The target is an IDEAL domain-containing protein from Bacillaceae, and the sequence used may be just one domain of it. The site spans a set of strands, their connecting loops and an adjacent helical surface. The binder is a 117-residue nanobody.

Target sequence: MNISGVIRGYMSKNMGVEEFIVHVATLMEKQLKEWDENYEVYVMKLTDYEFIVKNNDTYYGVDISADEIAELQNKNPFALDKKLWIELEHQGLNILRGYGDYLDKVF

Starting nanobody: QVQLQESGGGLVQPGGSLRLSCAASGFTFSIGLMRWYRQAPGEEREFVAFIDNDTGGINYADSVKGRFTISRDNGKNTLYLQMNSLKPEDTAVYFCVALRKFSLDSWGQGTQVTVSS

Predicted structure:
Amino acid sequence: MNISGVIRGYMSKNMGVEEFIVHVATLMEKQLKEWDENYEVYVMKLTDYEFIVKNNDTYYGVDISADEIAELQNKNPFALDKKLWIELEHQGLNILRGYGDYLDKVF
Amino acid sequence: QVQLQESGGGLVQPGGSLRLSCAASGFTFSIGLMRWYRQAPGEEREFVAFIDNDTGGINYADSVKGRFTISRDNGKNTLYLQMNSLKPEDTAVYFCVALRKFSLDSWGQGTQVTVSS
């Protein structure tokens, strides 16, 4: 998946926290579906946000507070993506090669 | 947008039973995951039970395992929570939630369960 760093920079500056994690989730789902079409991403709001990746019977979940999302959002345009990818990998999600430059910009 | 309505709460004695219902309306066939949560006064919401409508997978919090049963009604958009052997520590407002791909602020009012002698 290819991504514009300029457009992402604009979005990270102008979106609220909730809007931004939803945007990141949409893009991460697109990247996951390049590897396996059965990947689905969900974002749920409790006290914190729960970022859920499902592949059939396999589930991965990352809890992240609004304050941490805001911190990562202000740090750089791809910091939230990187945090979420690293946490998913720690839970056993296999990060493969993507088509395009998205993962190169995240990592 | 999915709309959810919880019902079936009430006052029961310890050891009693209640059956909670969650009626879902709107576009629900694309929702794979449904959960029950509860919240006691001054506490954060805690997970109670989960059903994956796509795979049939079911899971419970350790505190309710063996006492609570999550199920759904075939042909109705209704989720149930059968609560048996109720304890005072089960006293809370119970919420159902349907995880849409981006289910934000989709909580209902909940239904109060009070377990007291």

Numbering is sequential along each chain, without an antibody scheme. The target's strands present Tyr42, Met44 and Tyr59 among the charged Glu40, Lys45, Glu50 and Lys54, while its helical surface contributes Glu18, Val22, Thr26, Glu29 and Lys33. All structures and binding outcomes here are computer predictions, not measurements. Each variant is made from, and compared with, the running best, which is initially the starting nanobody. Edited residues always belong to the binder.

## Variant 1: position 99

Glutamate goes in place of Leu99, a CDR3 residue lying against target Met44. The edit is computed to be unfavorable, and the binder has no reliable placement. A carboxylate is probably costly to bury against methionine.

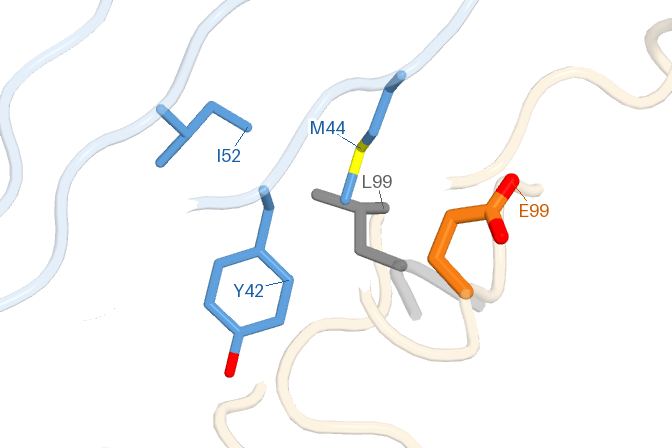
Glutamate in place of Leu99 near target Tyr42, Met44 and Ile52, with the old side chain gray, the new one orange and target residues blue. Only one of the repeated predictions is pictured each time, with dashes for its possible hydrogen bonds; a bond that most other predictions lack is treated as absent in the text.

## Variant 2: position 35

This variant has alanine in place of Arg35, the CDR1 residue that forms a salt bridge with target Glu50. The calculation disfavors it and yields no dependable pose. Alanine has neither the reach nor the charge to pair with the glutamate, which may explain the loss.

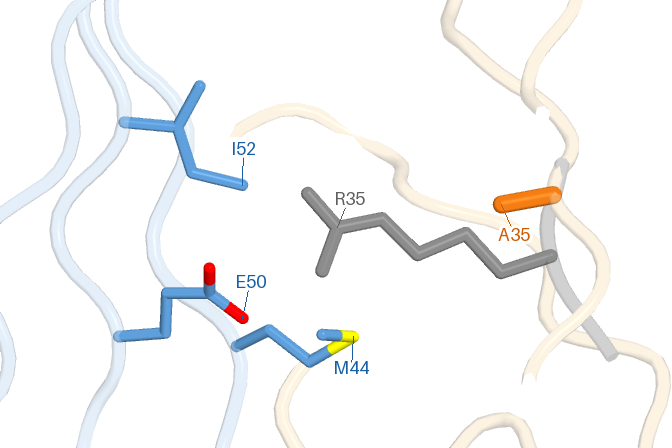
Alanine in place of Arg35, with target Met44, Glu50 and Ile52.

## Variant 3: positions 35 and 103

Asparagine in place of Arg35, the partner of target Glu50, accompanies valine in place of CDR3 Ser103, whose backbone hydrogen-bonds to that of target Val43. The pair is predicted to destabilize the complex, and the pose becomes uncertain. Losing the salt bridge could suffice, so valine's effect is unknown.

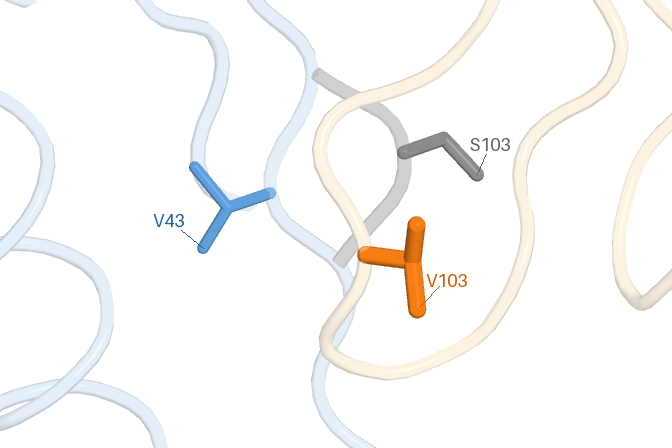
Valine in place of Ser103, with target Val43.

## Variant 4: position 105

Glutamate goes in place of CDR3 Asp105, which pairs with target Lys45 but also lies near the like charge of target Glu18. The edit is strongly favored by the calculation and is carried into the running best.

Glu105 rests against target Met44 and hydrogen-bonds to the backbone of target Lys45, while both earlier charge interactions disappear. Binder Arg35 gains contact with target Met44 and binder Leu104 with target Lys45, although binder Phe102 leaves target Val22. The extra methylene plausibly lets the carboxylate reach the backbone and escape repulsion.

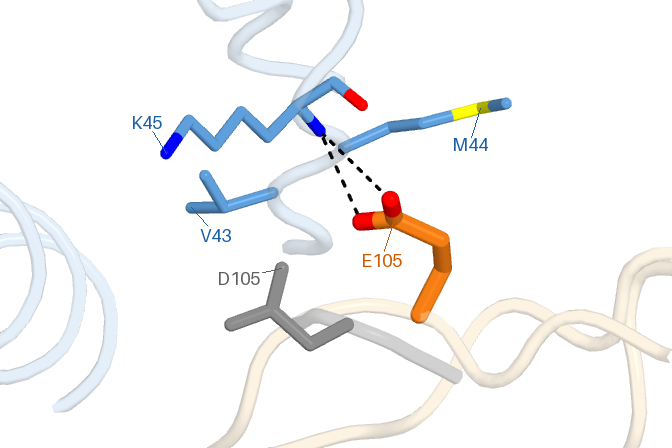
Glutamate in place of Asp105, with target Val43, Met44 and Lys45 and the old binder superimposed on the new pose.

## Variant 5: positions 35 and 105

Histidine in place of Arg35 comes with methionine in place of Glu105. Both old residues touch target Met44, with Arg35 also bridging to target Glu50 and Glu105 bonding to the target backbone. The result is computed to be highly unfavorable, without a trustworthy pose. Histidine is short and mostly neutral, and methionine hydrogen-bonds poorly, so either could be responsible.

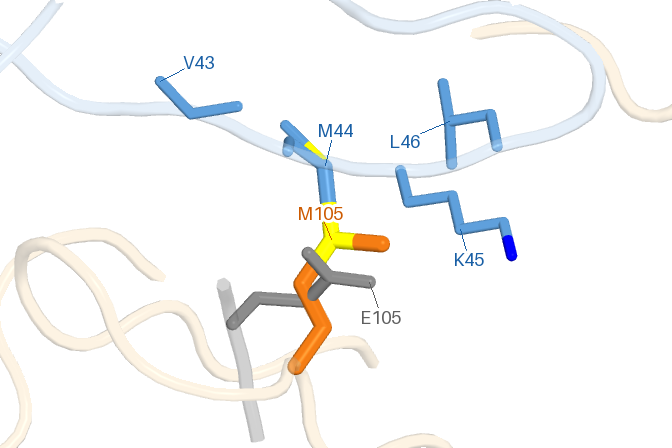
Methionine in place of Glu105, with target Val43, Met44, Lys45 and Leu46.

## Variant 6: positions 35 and 102

Aspartate stands in place of Arg35, which contacts target Met44 and Glu50, and serine in place of CDR3 Phe102, which lies on target Thr26. Together they are predicted to destabilize the complex greatly.

Asp35 finds no steady partner. Ser102 hydrogen-bonds to target Glu29 and, backbone to backbone, to target Val41, but binder Lys101 loses its salt bridge to that glutamate and binder Leu99 leaves target Met44. The new bonds apparently cannot offset the lost ion pairs and packing.

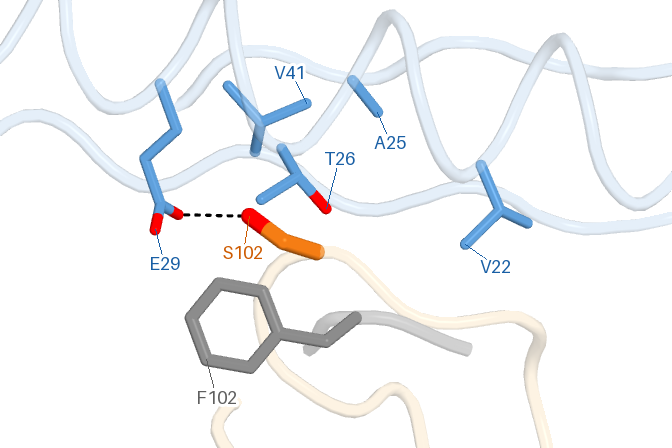
Serine in place of Phe102, with target Val22, Ala25, Thr26, Glu29 and Val41.

## Variant 7: position 35

Asparagine in place of Arg35 is now the only edit, at the residue touching target Met44 and Glu50. It is strongly disfavored by the calculation, which cannot place the binder with confidence. A short, neutral amide seems unable to substitute for a long cation here.

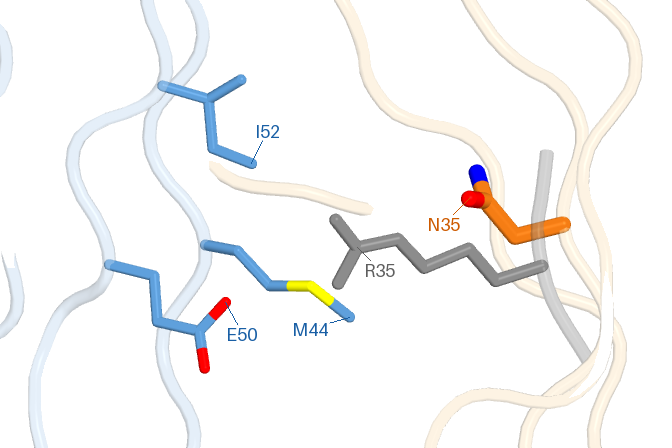
Asparagine in place of Arg35, with target Met44, Glu50 and Ile52.

## Variant 8: positions 33 and 101

The edits are aspartate in place of CDR1 Leu33 and histidine in place of CDR3 Lys101. Both old residues lie against target Tyr42, and Lys101 also pairs with target Glu29 near target Lys33. The combination is computed to be very unfavorable, and no clear pose emerges. Lost nonpolar packing and a lost salt bridge are both plausible causes.

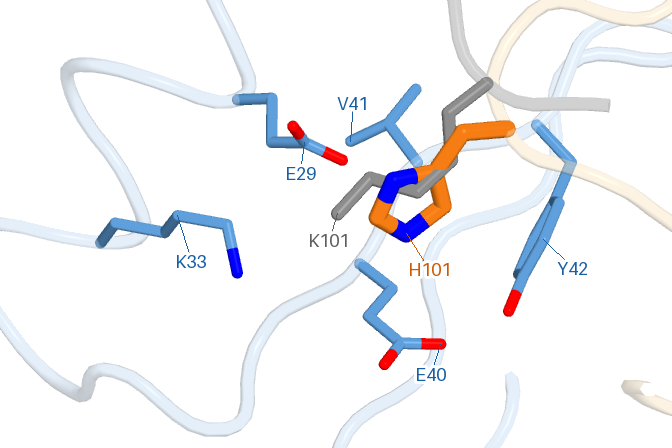
Histidine in place of Lys101, with target Glu29, Lys33, Glu40, Val41 and Tyr42.

## Variant 9: positions 33 and 104

Tyrosine goes in place of Leu33, beside target Tyr42, and isoleucine in place of CDR3 Leu104, which sits among target Glu18, Val22, Val43 and Lys45. A large destabilization of the complex is predicted, with the pose unresolved. Both new side chains can still pack, so shape may be the problem, whether the bulkier ring or isoleucine's earlier branch point.

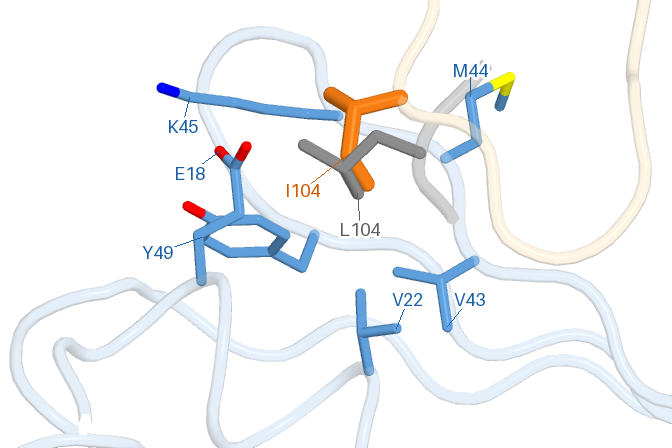
Isoleucine in place of Leu104, with target Glu18, Val22, Val43, Met44, Lys45 and Tyr49.

## Variant 10: positions 54 and 57

In CDR2, serine in place of Asp54 joins isoleucine in place of Gly57. The aspartate pairs with target Lys54 but lies close to target Glu40, while the glycine has no steady contact. The calculation favors this variant, and both edits enter the running best.

Ser54 only grazes target Lys54, and Ile57 settles against target Asp57 and Tyr59. Binder Leu33 gains contact with target Lys54, while binder Thr55 and Leu99 lose their packing on target Asn56 and Met44, respectively. Relief of repulsion, added nonpolar surface or both could account for the gain.

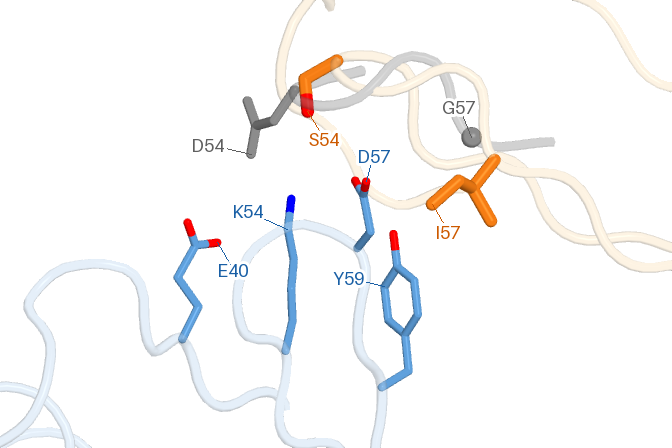
Serine in place of Asp54 and isoleucine in place of Gly57, with target Glu40, Lys54, Asp57 and Tyr59.

## Variant 11: positions 33 and 35

Asparagine in place of Leu33, which now touches target Tyr42 and Lys54, is combined with lysine in place of Arg35, the neighbor of target Met44 and Glu50. The outcome is computed to be strongly unfavorable, and the binder's position is uncertain. Since lysine preserves the charge, suspicion falls on the polar asparagine, though this variant alone cannot separate them.

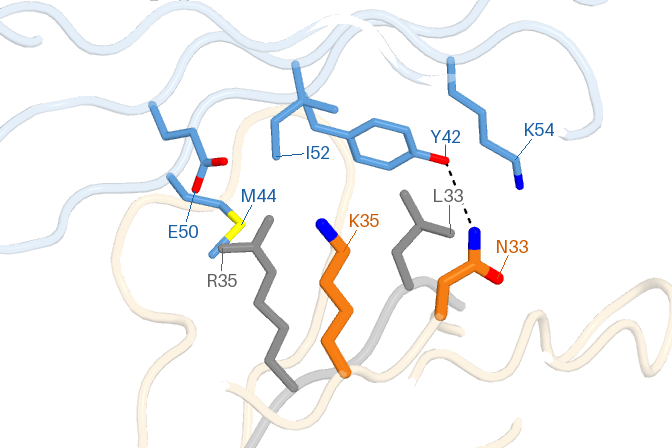
Asparagine in place of Leu33 and lysine in place of Arg35, with target Tyr42, Met44, Glu50, Ile52 and Lys54.

## Variant 12: position 102

Leucine goes in place of Phe102, which rests on target Thr26. Predicted stability is essentially unchanged, and the running best keeps phenylalanine. Leucine makes the same contact, suggesting that an aromatic ring is unnecessary.

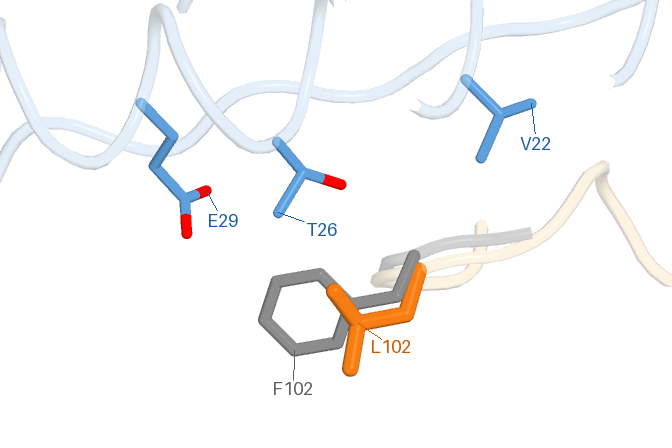
Leucine in place of Phe102, with target Val22, Thr26 and Glu29.

## Variant 13: positions 35 and 55

Serine in place of Arg35, which contacts target Met44 and Glu50, comes with aspartate in place of CDR2 Thr55, which brushes target Asn56, Asp57 and Tyr59. The calculation heavily disfavors the pair.

Neither new residue holds a contact. Binder Asp52 loses its salt bridge to target Lys54 and sits near the like charge of target Asp57, although binder Leu99 regains target Met44. The loss of two ion pairs is a likely explanation.

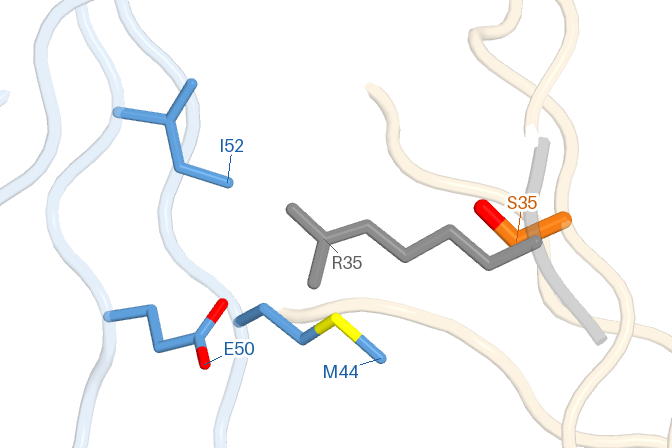
Serine in place of Arg35, with target Met44, Glu50 and Ile52.

## Variant 14: positions 99 and 103

This variant has isoleucine in place of Leu99, now against target Tyr42, and threonine in place of Ser103, which lightly touches target Val22 and Val43. The edits are predicted to destabilize the complex markedly.

Ile99 reaches target Tyr42, Met44 and Ile52, Thr103 grazes target Val43, and binder Phe102 gains target Ala25 and Val41. However, binder Leu33, Glu44 and Leu104 lose contact with target Lys54, Thr47 and Val22, respectively. Two β-branched residues may distort the loop, but the contacts do not clearly explain so large a penalty.

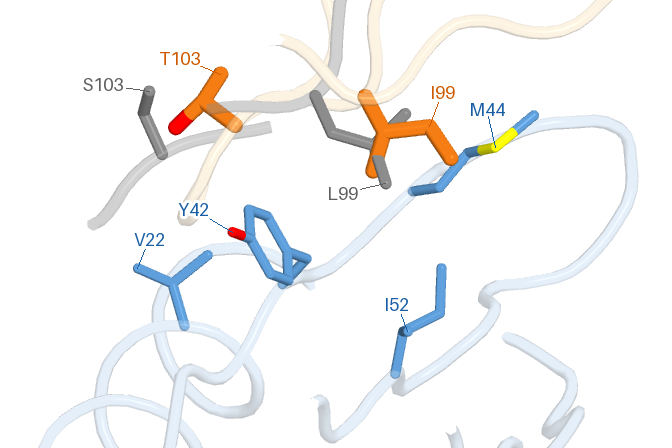
Isoleucine in place of Leu99 and threonine in place of Ser103, with target Val22, Tyr42, Met44 and Ile52.

## Variant 15: position 35

Lysine in place of Arg35 is tested alone, at the contact with target Met44 and Glu50. The edit is computed to be about neutral, and arginine stays. Lysine retains both the packing and the salt bridge, so a long, positive side chain appears sufficient. This also implicates Asn33 in variant 11.

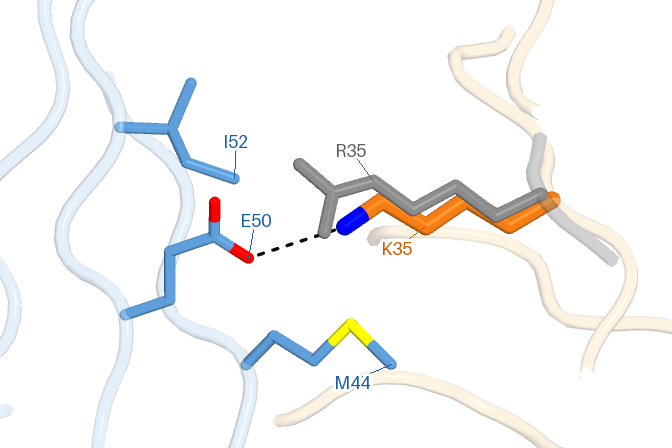
Lysine in place of Arg35, with target Met44, Glu50 and Ile52.

## Variant 16: positions 100 and 101

Leucine goes in place of CDR3 Arg100, which just reaches target Tyr42, and arginine in place of Lys101, which lies on that tyrosine and pairs with target Glu29 near target Lys33. The variant is disfavored by the calculation.

Leu100 only skims target Val41, Tyr42 and Val43. Arg101 keeps the lysine's contacts and adds target Glu40. Binder Leu99 regains target Met44, while binder Leu104 leaves target Lys45. These small shifts offer no clear reason for the result.

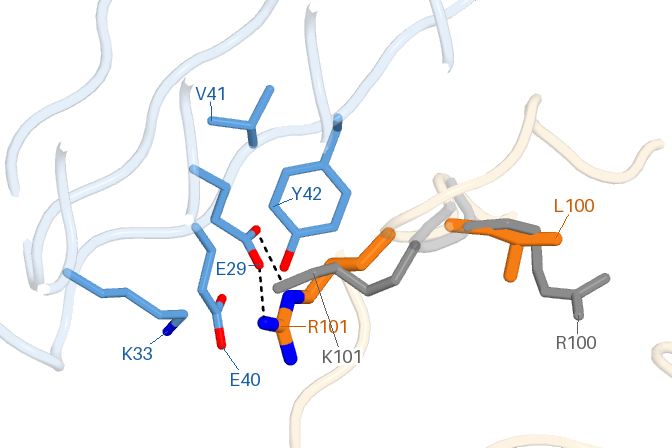
Leucine in place of Arg100 and arginine in place of Lys101, with target Glu29, Lys33, Glu40, Val41 and Tyr42.

## Variant 17: positions 52 and 101

Threonine in place of CDR2 Asp52 accompanies glycine in place of Lys101. The aspartate pairs with target Lys54 and both packs against and hydrogen-bonds to target Tyr59, while the lysine engages target Glu29 and Tyr42. A severe destabilization of the complex is predicted, with no reliable pose. Each edit removes a salt bridge, and either loss might be decisive.

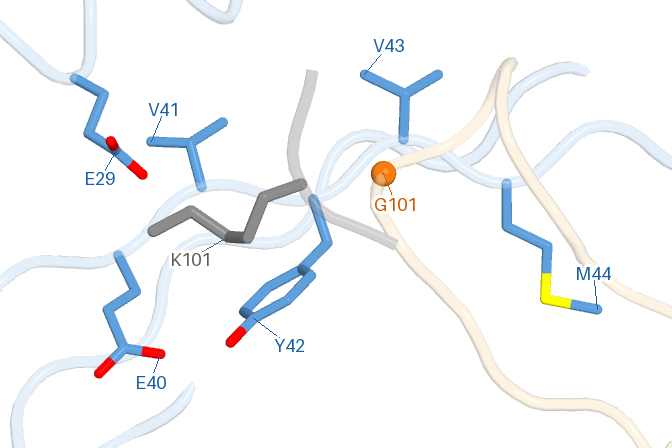
Glycine in place of Lys101, with target Glu29, Glu40, Val41, Tyr42, Val43 and Met44 and the variant superimposed on the earlier pose.

## Variant 18: position 33

Valine goes in place of Leu33, which lies against target Tyr42 and Lys54. This edit is computed to be highly unfavorable. Val33 makes only a glancing contact with target Tyr59, and binder Ile57 loses its packing on that ring. Valine is probably too short, and the variants at this position together suggest a need for leucine's size as well as its nonpolar character.

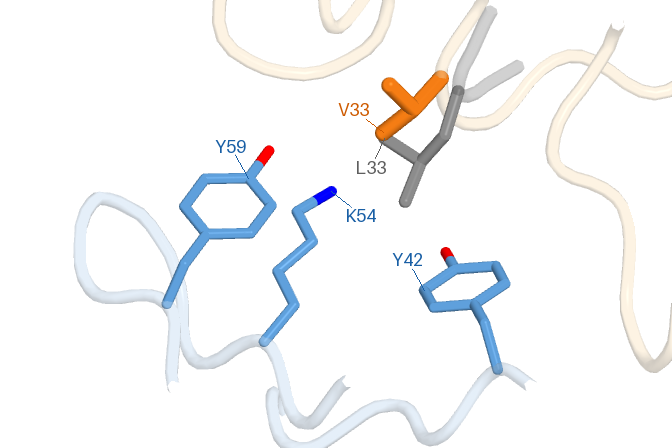
Valine in place of Leu33, with target Tyr42, Lys54 and Tyr59.

## Variant 19: positions 31 and 101

Serine in place of CDR1 Ile31, which has no steady target contact, joins arginine in place of Lys101, which engages target Glu29 and Tyr42 near target Lys33. The pair is predicted to stabilize the complex, and both edits are kept.

Ser31 likewise stays clear of the target. Arg101 preserves the lysine's contacts and adds packing on target Glu40, and binder Thr55 gains a hydrogen bond to target Tyr59. The broader guanidinium group may help, but variant 16 makes the same Arg101 contacts and fares worse, so neither edit can be credited alone.

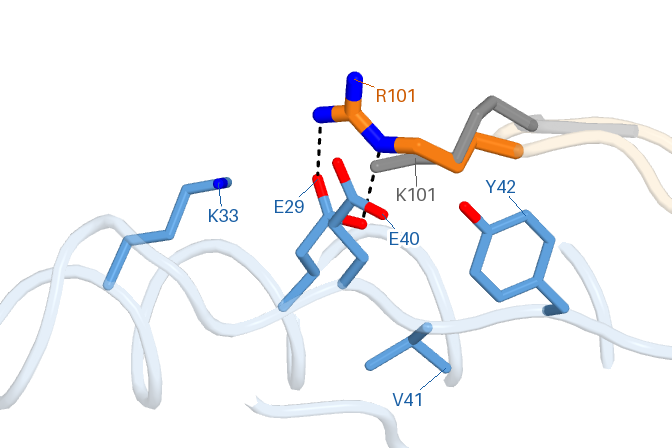
Arginine in place of Lys101, with target Glu29, Lys33, Glu40, Val41 and Tyr42.

## The final design

Variant 19 is the best overall, carrying Ser31, Ser54, Ile57, Arg101 and Glu105. It is computed to be far more favorable than the starting nanobody, with a confidently modelled interface.

Final sequence: QVQLQESGGGLVQPGGSLRLSCAASGFTFSSGLMRWYRQAPGEEREFVAFIDNSTGIINYADSVKGRFTISRDNGKNTLYLQMNSLKPEDTAVYFCVALRRFSLESWGQGTQVTVSS

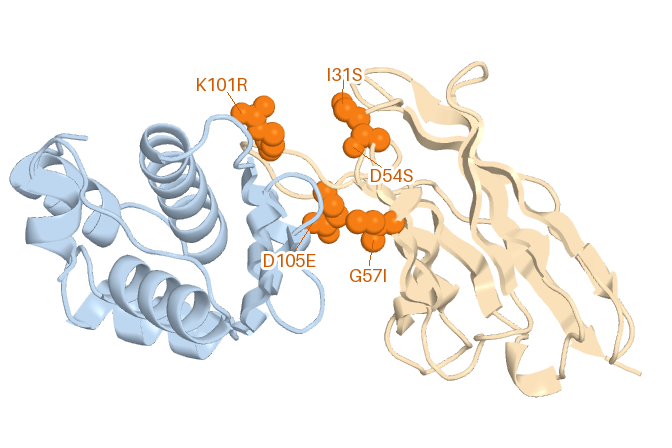
The final complex, with the target pale blue, the binder pale orange and side chains that differ from the start as orange spheres.

The predictions favor a binder that covers the target's strands with closely fitting nonpolar groups. Binder Leu33 and Leu99 lie on target Tyr42, binder Leu99, Val97, Tyr37 and Trp107 surround target Met44, and binder Phe50 and Ile57 meet target Tyr59. Toward the helical surface, binder Leu104 fills the space by target Val22 and Val43, and position 102 accepts phenylalanine or leucine.

Around this packing, the calculation favors arginine or lysine at binder position 35 for target Glu50, and glutamate over aspartate at 105 for the backbone of target Lys45. Less directly, paired edits support a long cation at 101 for target Glu29, aspartate at 52 for target Lys54 and Tyr59, and serine at 54 together with isoleucine at 57.

The predictions argue against a short, neutral or acidic residue at 35, an acid at 99, and a smaller or polar residue at 33. Tyrosine at 33 and β-branched residues at 99, 103 or 104 also warrant caution, although these appear only in combinations.